Designing an antibody Fv against IpgE

Let's begin with a tyrosine. It sits on a strand of our target, the bacterial chaperone IpgE, in a site that combines hydrophobic side chains with acidic loops. Every structure and binding effect I describe is computed, and none is measured in a laboratory.

Here is the target: MEDLADVICRALGIPLIDIDDQAIMLDDDVLIYIEKEGDSINLLCPFCALPENINDLIYALSLNYSEKICLATDDEGGNLIARLDLTGINEFEDVYVNTEYYISRVRWLKDEFARRMKGY

And here is our starting Fv: VH: EVQLVESGGGLVQPGRSLRLSCTASGFTFKIYRMDWVRQAPGKGLEWVAEILNLNGFIHTEYAESVKGRFTISRDDSKSIVYLQMNSLRTEDTALYYCTRAFTIIRRGRFTYAMDVWGKGTTVTVSS VL: DIQMTQSPSSVSASVGDRVTITCRASQSIRSVLNWYQQKPGKAPKLLIYKASTLQSGVPSRFSGSGSGTDFTLTISSLQPEDFASYFCQQSYSSVSTFGGGTKVEME

Predicted starting complex, target first:
């Protein structure tokens, strides 16, 4: 059975970088991590510093309501992280569609929060 | 071949400044955390500073003994990490290693292990 | 800061001996502990990360165990190339710290 990360990278033409956990390099400057824990498989991307402004935190929480992607912070509270659960997705087409969706949303999130956090 | 080469060490008087450089090659530099670790003659290892470019957000941290005096920085386009050492003291005398640390992610925690070390550059602070 | 207390500070051993080195953290670091080997005049080398995961190329005679505050590095059958200093390191906190080191030397 072909590894999930290899399938994703081959399908999207994105280079794979092995950093103990498998990772995907986006646009030569953004790293998306593939976290495997037992049967659990998640995509993770730290896309901005954790906002200090409460309105930006509320905005991030509001996106959780309407998005398949979970916006969370790490346990040290240093960054906003976009997480997508791929657990149990076995078909190539579903892997491809979910990964393409994730990459599109990470690009948008990075730009969106960069714009909101001008002046930091 | 993955390689880290430190430079910029030397003999300096207390109170003066020195800048160390570490040139990296053979790997995708910009995605790794880089650290400085020092070892005084006949002593153990002391972590000095770290710098990580986490998807455009620079994270730095310093040992308490150097905070306010040392500044770590990096130039990802040149694959170089720097350590600017100001207000040097005799206790800063050590062999300074540059290290590459790879990322370990488990349940929302980013942790690190130093898998590549340079040979070090010697800093001697004395009158 | 999280203090790492390493013991013993030195041990005399012979080829073939089982060597055990311990490291204790001043507070829980879960399993976020690394082990390094340093031979005289050389840079340190990563042996183990995440308390028990061997780095690529490290012989299976090395093993690590522990979680929370108490950690152990074991060399099951000491070889001539294993005479060196060994250091533990926590990377649980953003302020990383090393243990004081253990010198394993020929009896």

Binder residues carry HC for heavy chain or LC for light chain, and unprefixed residues belong to IpgE. Numbering is sequential along each chain. Our tyrosine is Tyr33, and HC Thr103, HC Ile105 and HC Phe110, all in CDR-H3, gather around it. Each mutant is built on the current lead, the best design so far, and compared with it.

1. We start with HC G108R in CDR-H3, where the glycine only grazes Glu35 and Asp74. Binding rises sharply, per the model, and this becomes the current lead. The arginine rests against Asp74 and Ile81, forms a salt bridge with Asp75 and hydrogen-bonds to the Thr73 backbone, while its own backbone bonds to Glu35 and Asp75. A long, positive side chain probably suits this vacant spot beside an acidic loop.

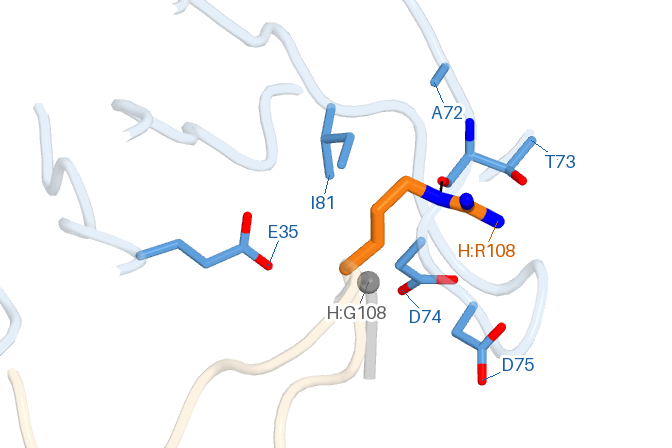
HC G108R near Glu35, Thr73, Asp74, Asp75 and Ile81, with the old residue gray, the new side chain orange and target residues blue. In every panel, a dashed line is a polar contact in that particular model; the discussion ignores those that don't recur across predictions.

2. Next door, HC R109Y replaces an arginine that forms salt bridges with Asp75 and Glu76. In silico, this should lower affinity greatly, so the lead stands. The tyrosine cannot be placed reliably, but a neutral ring presumably cannot make up for the lost charge pairing.

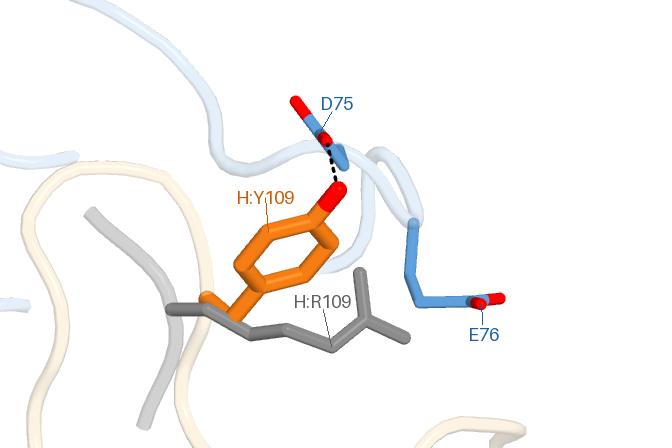
HC R109Y beside Asp75 and Glu76.

3. HC T103N changes the CDR-H3 threonine that leans on Tyr33. This mutant shows much poorer predicted binding, and we leave it behind. Asparagine scarcely reaches the ring, and HC Ile105 loses its Tyr33 contact too. Threonine's branched shape and methyl group may help seat the loop.

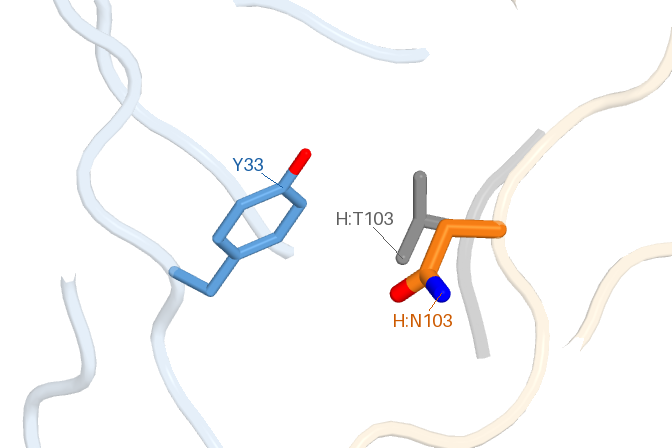
HC T103N beside Tyr33.

4. In CDR-H2, HC N55D replaces an asparagine that touches Leu31 and hydrogen-bonds to the backbones of Leu31 and Pro46. Once it is made, the binder is expected to grip far more loosely than the current lead, which we keep. The aspartate's position is uncertain. Its side chain is similar in size but cannot donate a hydrogen bond, which may be what this backbone requires.

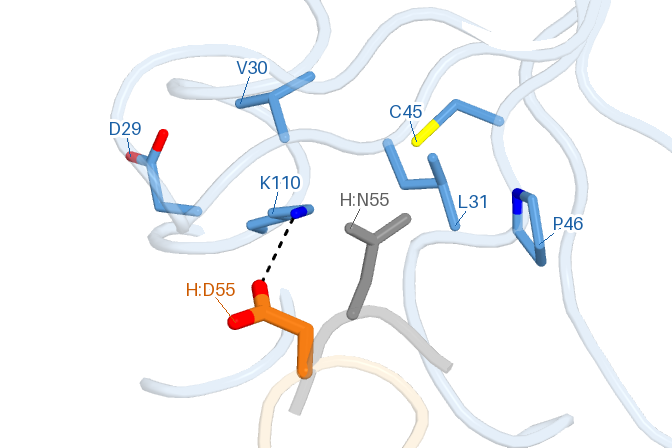
HC N55D with Val30, Leu31, Pro46 and Lys110.

5. Now take HC L54V with HC N55W. The leucine lies against Tyr33 and Pro46, and the asparagine makes those backbone bonds. Modelled binding drops steeply, and neither substitution is kept. Valine retains only Pro46, while tryptophan spreads over Val30, Cys45, Phe47, Val106 and Lys110 without the asparagine's bonds. Those bonds may matter more than added surface, though this pair alone cannot separate the causes.

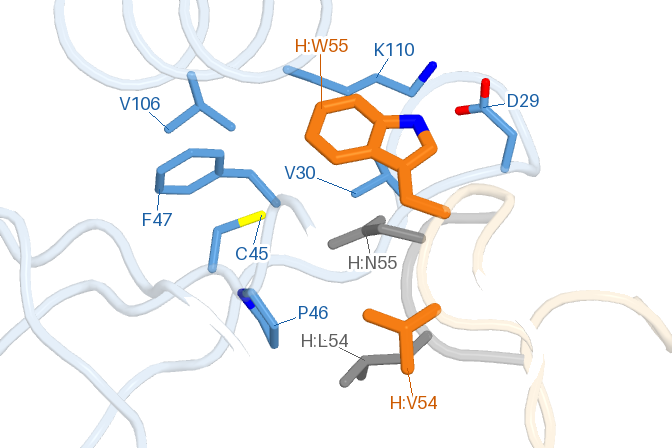
HC L54V and HC N55W with Val30, Cys45, Pro46, Phe47, Val106 and Lys110.

6. HC T103Q returns to the threonine on Tyr33 with a longer amide. By computation, it should weaken affinity severely, so threonine stays. No dependable pose emerges, and I can only suggest that a flexible polar side chain fits the ring less well than a compact one.

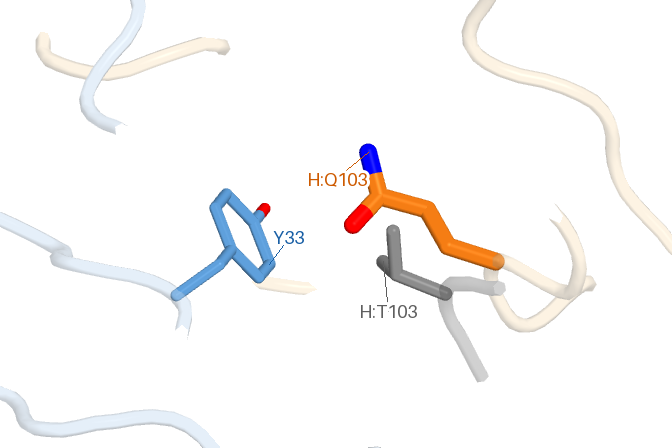
HC T103Q beside Tyr33.

7. Here we combine HC Y32K in CDR-H1 with LC S94I in CDR-L3. The old tyrosine has no consistent target contact, and the serine just brushes Glu76. The mutant shows poorer predicted binding and is set aside. Lysine gains a salt bridge to Asp20, and isoleucine touches Glu76 and bonds to it through its backbone, while HC Ile105 loses a hydrogen bond to Gln22. These contacts do not readily explain the decline.

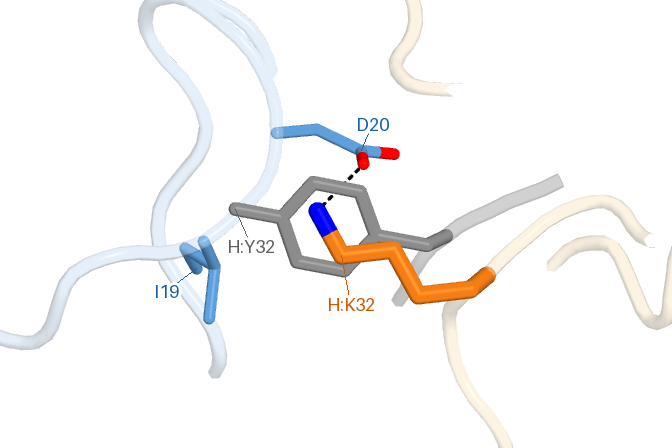
HC Y32K near Ile19 and Asp20.

8. HC N55W now comes alone, replacing the asparagine bonded to Leu31 and Pro46. The binder is predicted to hold IpgE much more loosely than the current lead, which stays. Tryptophan again covers the patch around Val30 and Phe47, and its backbone bonds to Lys110. Both aspartate and tryptophan fare badly here, suggesting that the small amide's precise hydrogen bonding is what counts.

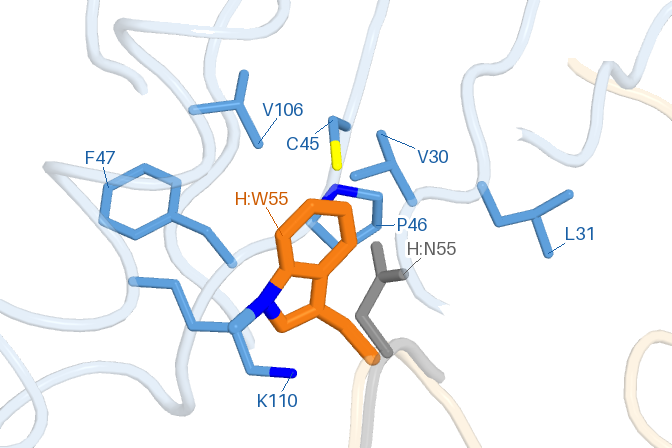
HC N55W with Val30, Leu31, Pro46, Phe47 and Lys110.

9. HC L54D comes with LC R30Y in CDR-L1. The leucine contacts Tyr33 and Pro46, and the arginine pairs with Asp75. Binding drops, per the model, so we keep neither. Aspartate retains Pro46 and bonds to Asn79 but leaves Tyr33. The new tyrosine finds no steady partner, although LC Tyr92 now bonds to Asp75. Lost packing or a more negative binder facing an acidic site could be responsible.

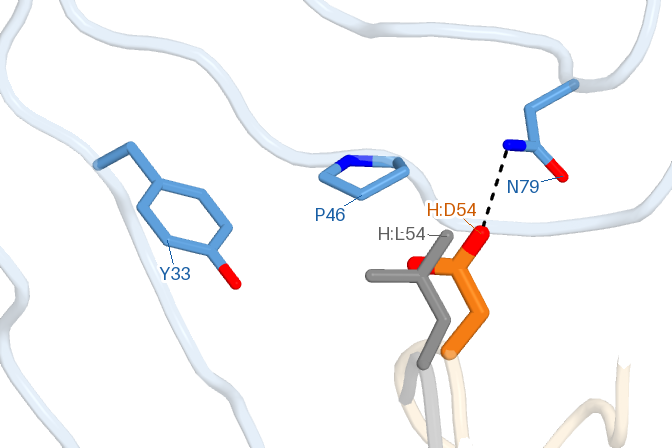
HC L54D with Tyr33, Pro46 and Asn79.

10. Back in CDR-H3, HC T103R and HC I104P replace the threonine on Tyr33 and an isoleucine that skims Gln22. In silico, the pair should lower affinity substantially, and the lead is unchanged. Neither new residue is placed with confidence. Arginine may be too bulky, or proline may distort the loop, and we cannot tell which.

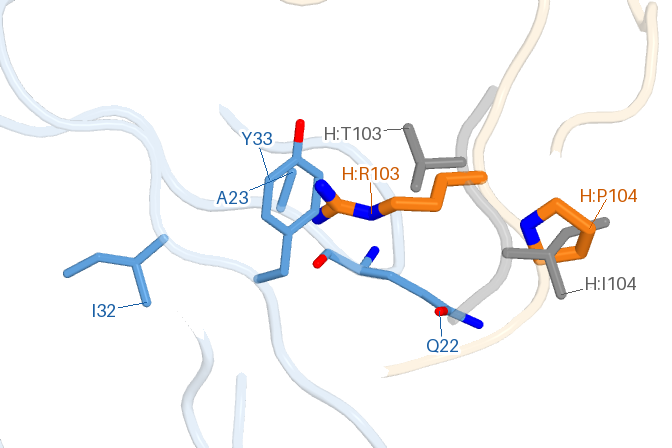
HC T103R and HC I104P laid onto the earlier design's pose, near Gln22, Ala23, Ile32 and Tyr33.

11. Consider HC L52F in CDR-H2 with HC I105L in CDR-H3. The old leucine has no stable target contact, while the isoleucine touches Tyr33, Glu35 and Leu44 and bonds through its backbone to Gln22. This mutant shows better predicted binding and becomes the current lead. HC Leu105 nestles against Tyr33, Leu44 and Ile81, HC Phe52 lightly meets Tyr33, and HC Thr103 trades packing on that tyrosine for a hydrogen bond. A better hydrophobic fit is plausible, but neither substitution can take sole credit.

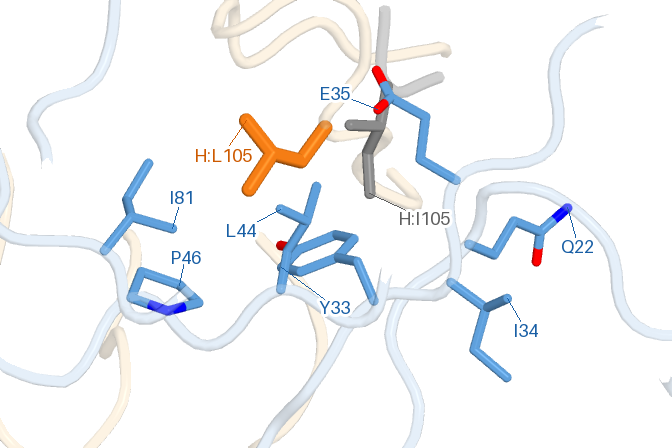
HC I105L with Gln22, Tyr33, Glu35, Leu44 and Ile81.

12. HC R107N replaces a CDR-H3 arginine that forms a salt bridge with Glu37 and bonds through its backbone to Glu35. Once it is made, the binder is expected to grip more tightly, and we carry it forward. Asparagine keeps the backbone bond and gives up Glu37, while HC Thr103 regains its packing on Tyr33. Perhaps the loop settles better, though the asparagine's own contacts do not explain the gain.

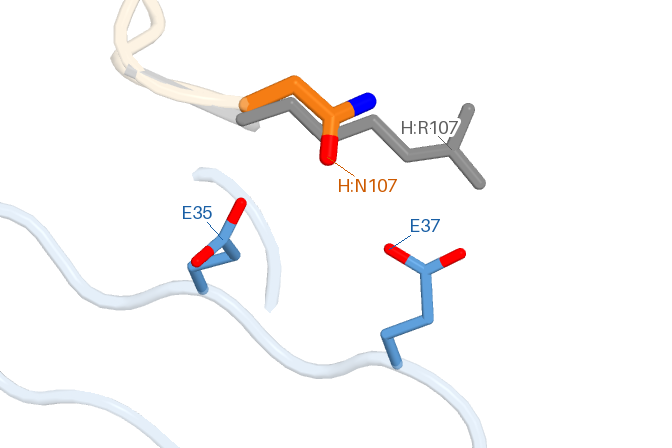
HC R107N beside Glu35 and Glu37.

13. HC R106W changes the neighbouring arginine, which pairs with Asp20, Asp21 and Glu37 and bonds to the Lys36 backbone. Computed binding falls sharply, so arginine stays. Tryptophan makes only glancing contact with Glu35, Lys36 and Glu37. This acidic cluster apparently needs a positive partner.

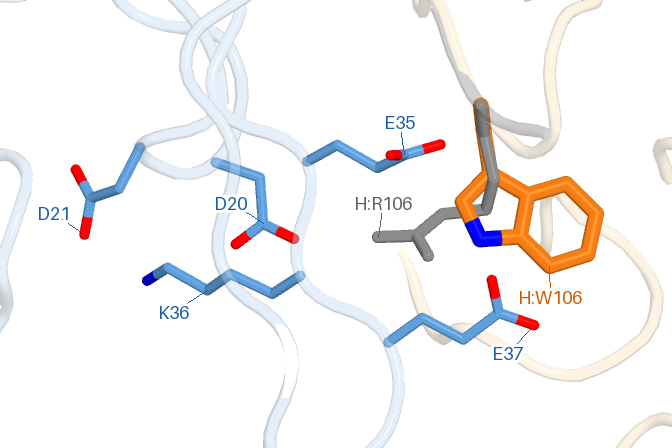
HC R106W with Asp20, Asp21, Glu35, Lys36 and Glu37.

14. HC T103Y replaces the threonine that now both presses against Tyr33 and hydrogen-bonds to it. In silico, this should lower affinity, and we keep the current lead. The new ring preserves the packing but loses the bond. As with the other replacements here, a larger side chain seems unable to reproduce threonine's close fit.

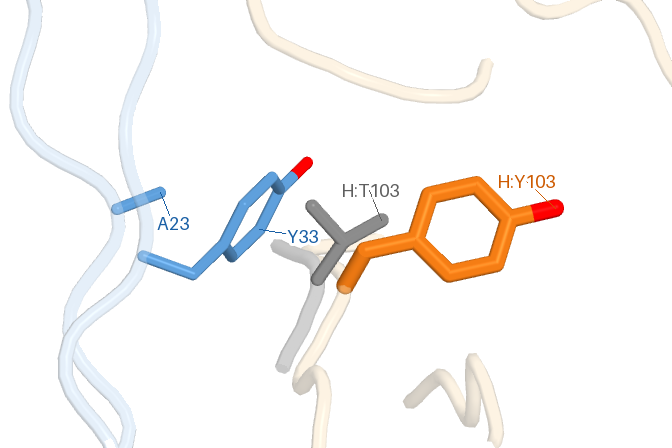
HC T103Y near Ala23 and Tyr33.

The best design is therefore mutant 12, carrying HC L52F, HC I105L, HC R107N and HC G108R. It is predicted to bind far better than our starting Fv.

Here is its sequence: VH: EVQLVESGGGLVQPGRSLRLSCTASGFTFKIYRMDWVRQAPGKGLEWVAEIFNLNGFIHTEYAESVKGRFTISRDDSKSIVYLQMNSLRTEDTALYYCTRAFTILRNRRFTYAMDVWGKGTTVTVSS VL: DIQMTQSPSSVSASVGDRVTITCRASQSIRSVLNWYQQKPGKAPKLLIYKASTLQSGVPSRFSGSGSGTDFTLTISSLQPEDFASYFCQQSYSSVSTFGGGTKVEME

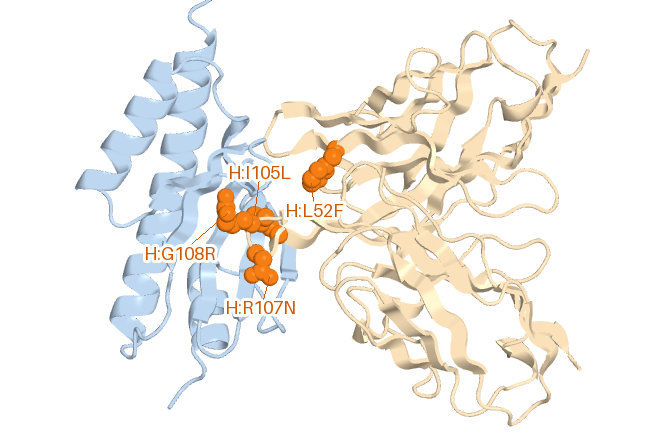
The whole final complex, with IpgE pale blue, the binder pale orange and side chains that differ from the start as orange spheres.

So what does IpgE want from a binder? The predictions favor an interface led by CDR-H3, with positive charge in particular places. HC Arg106 faces Asp20, Asp21 and Glu37, while HC Arg108 and HC Arg109 engage the loop from Asp74 to Glu76. LC Arg30 and LC Lys50 add supporting salt bridges. At HC position 107, however, neutral asparagine is preferred to arginine.

Around Tyr33, they favor compact HC Thr103 alongside hydrophobic HC Leu105 and HC Phe110, remembering that the leucine arrives together with HC Phe52. In CDR-H2, they favor HC Asn55 bonding to the target's backbone and, less certainly, HC Leu54 against Pro46.

They argue against putting aromatic rings in place of the salt-bridging arginines at HC positions 106 and 109, enlarging HC Thr103, or exchanging the amide of HC Asn55 for an acid or a bulky ring, even one that touches more of the target.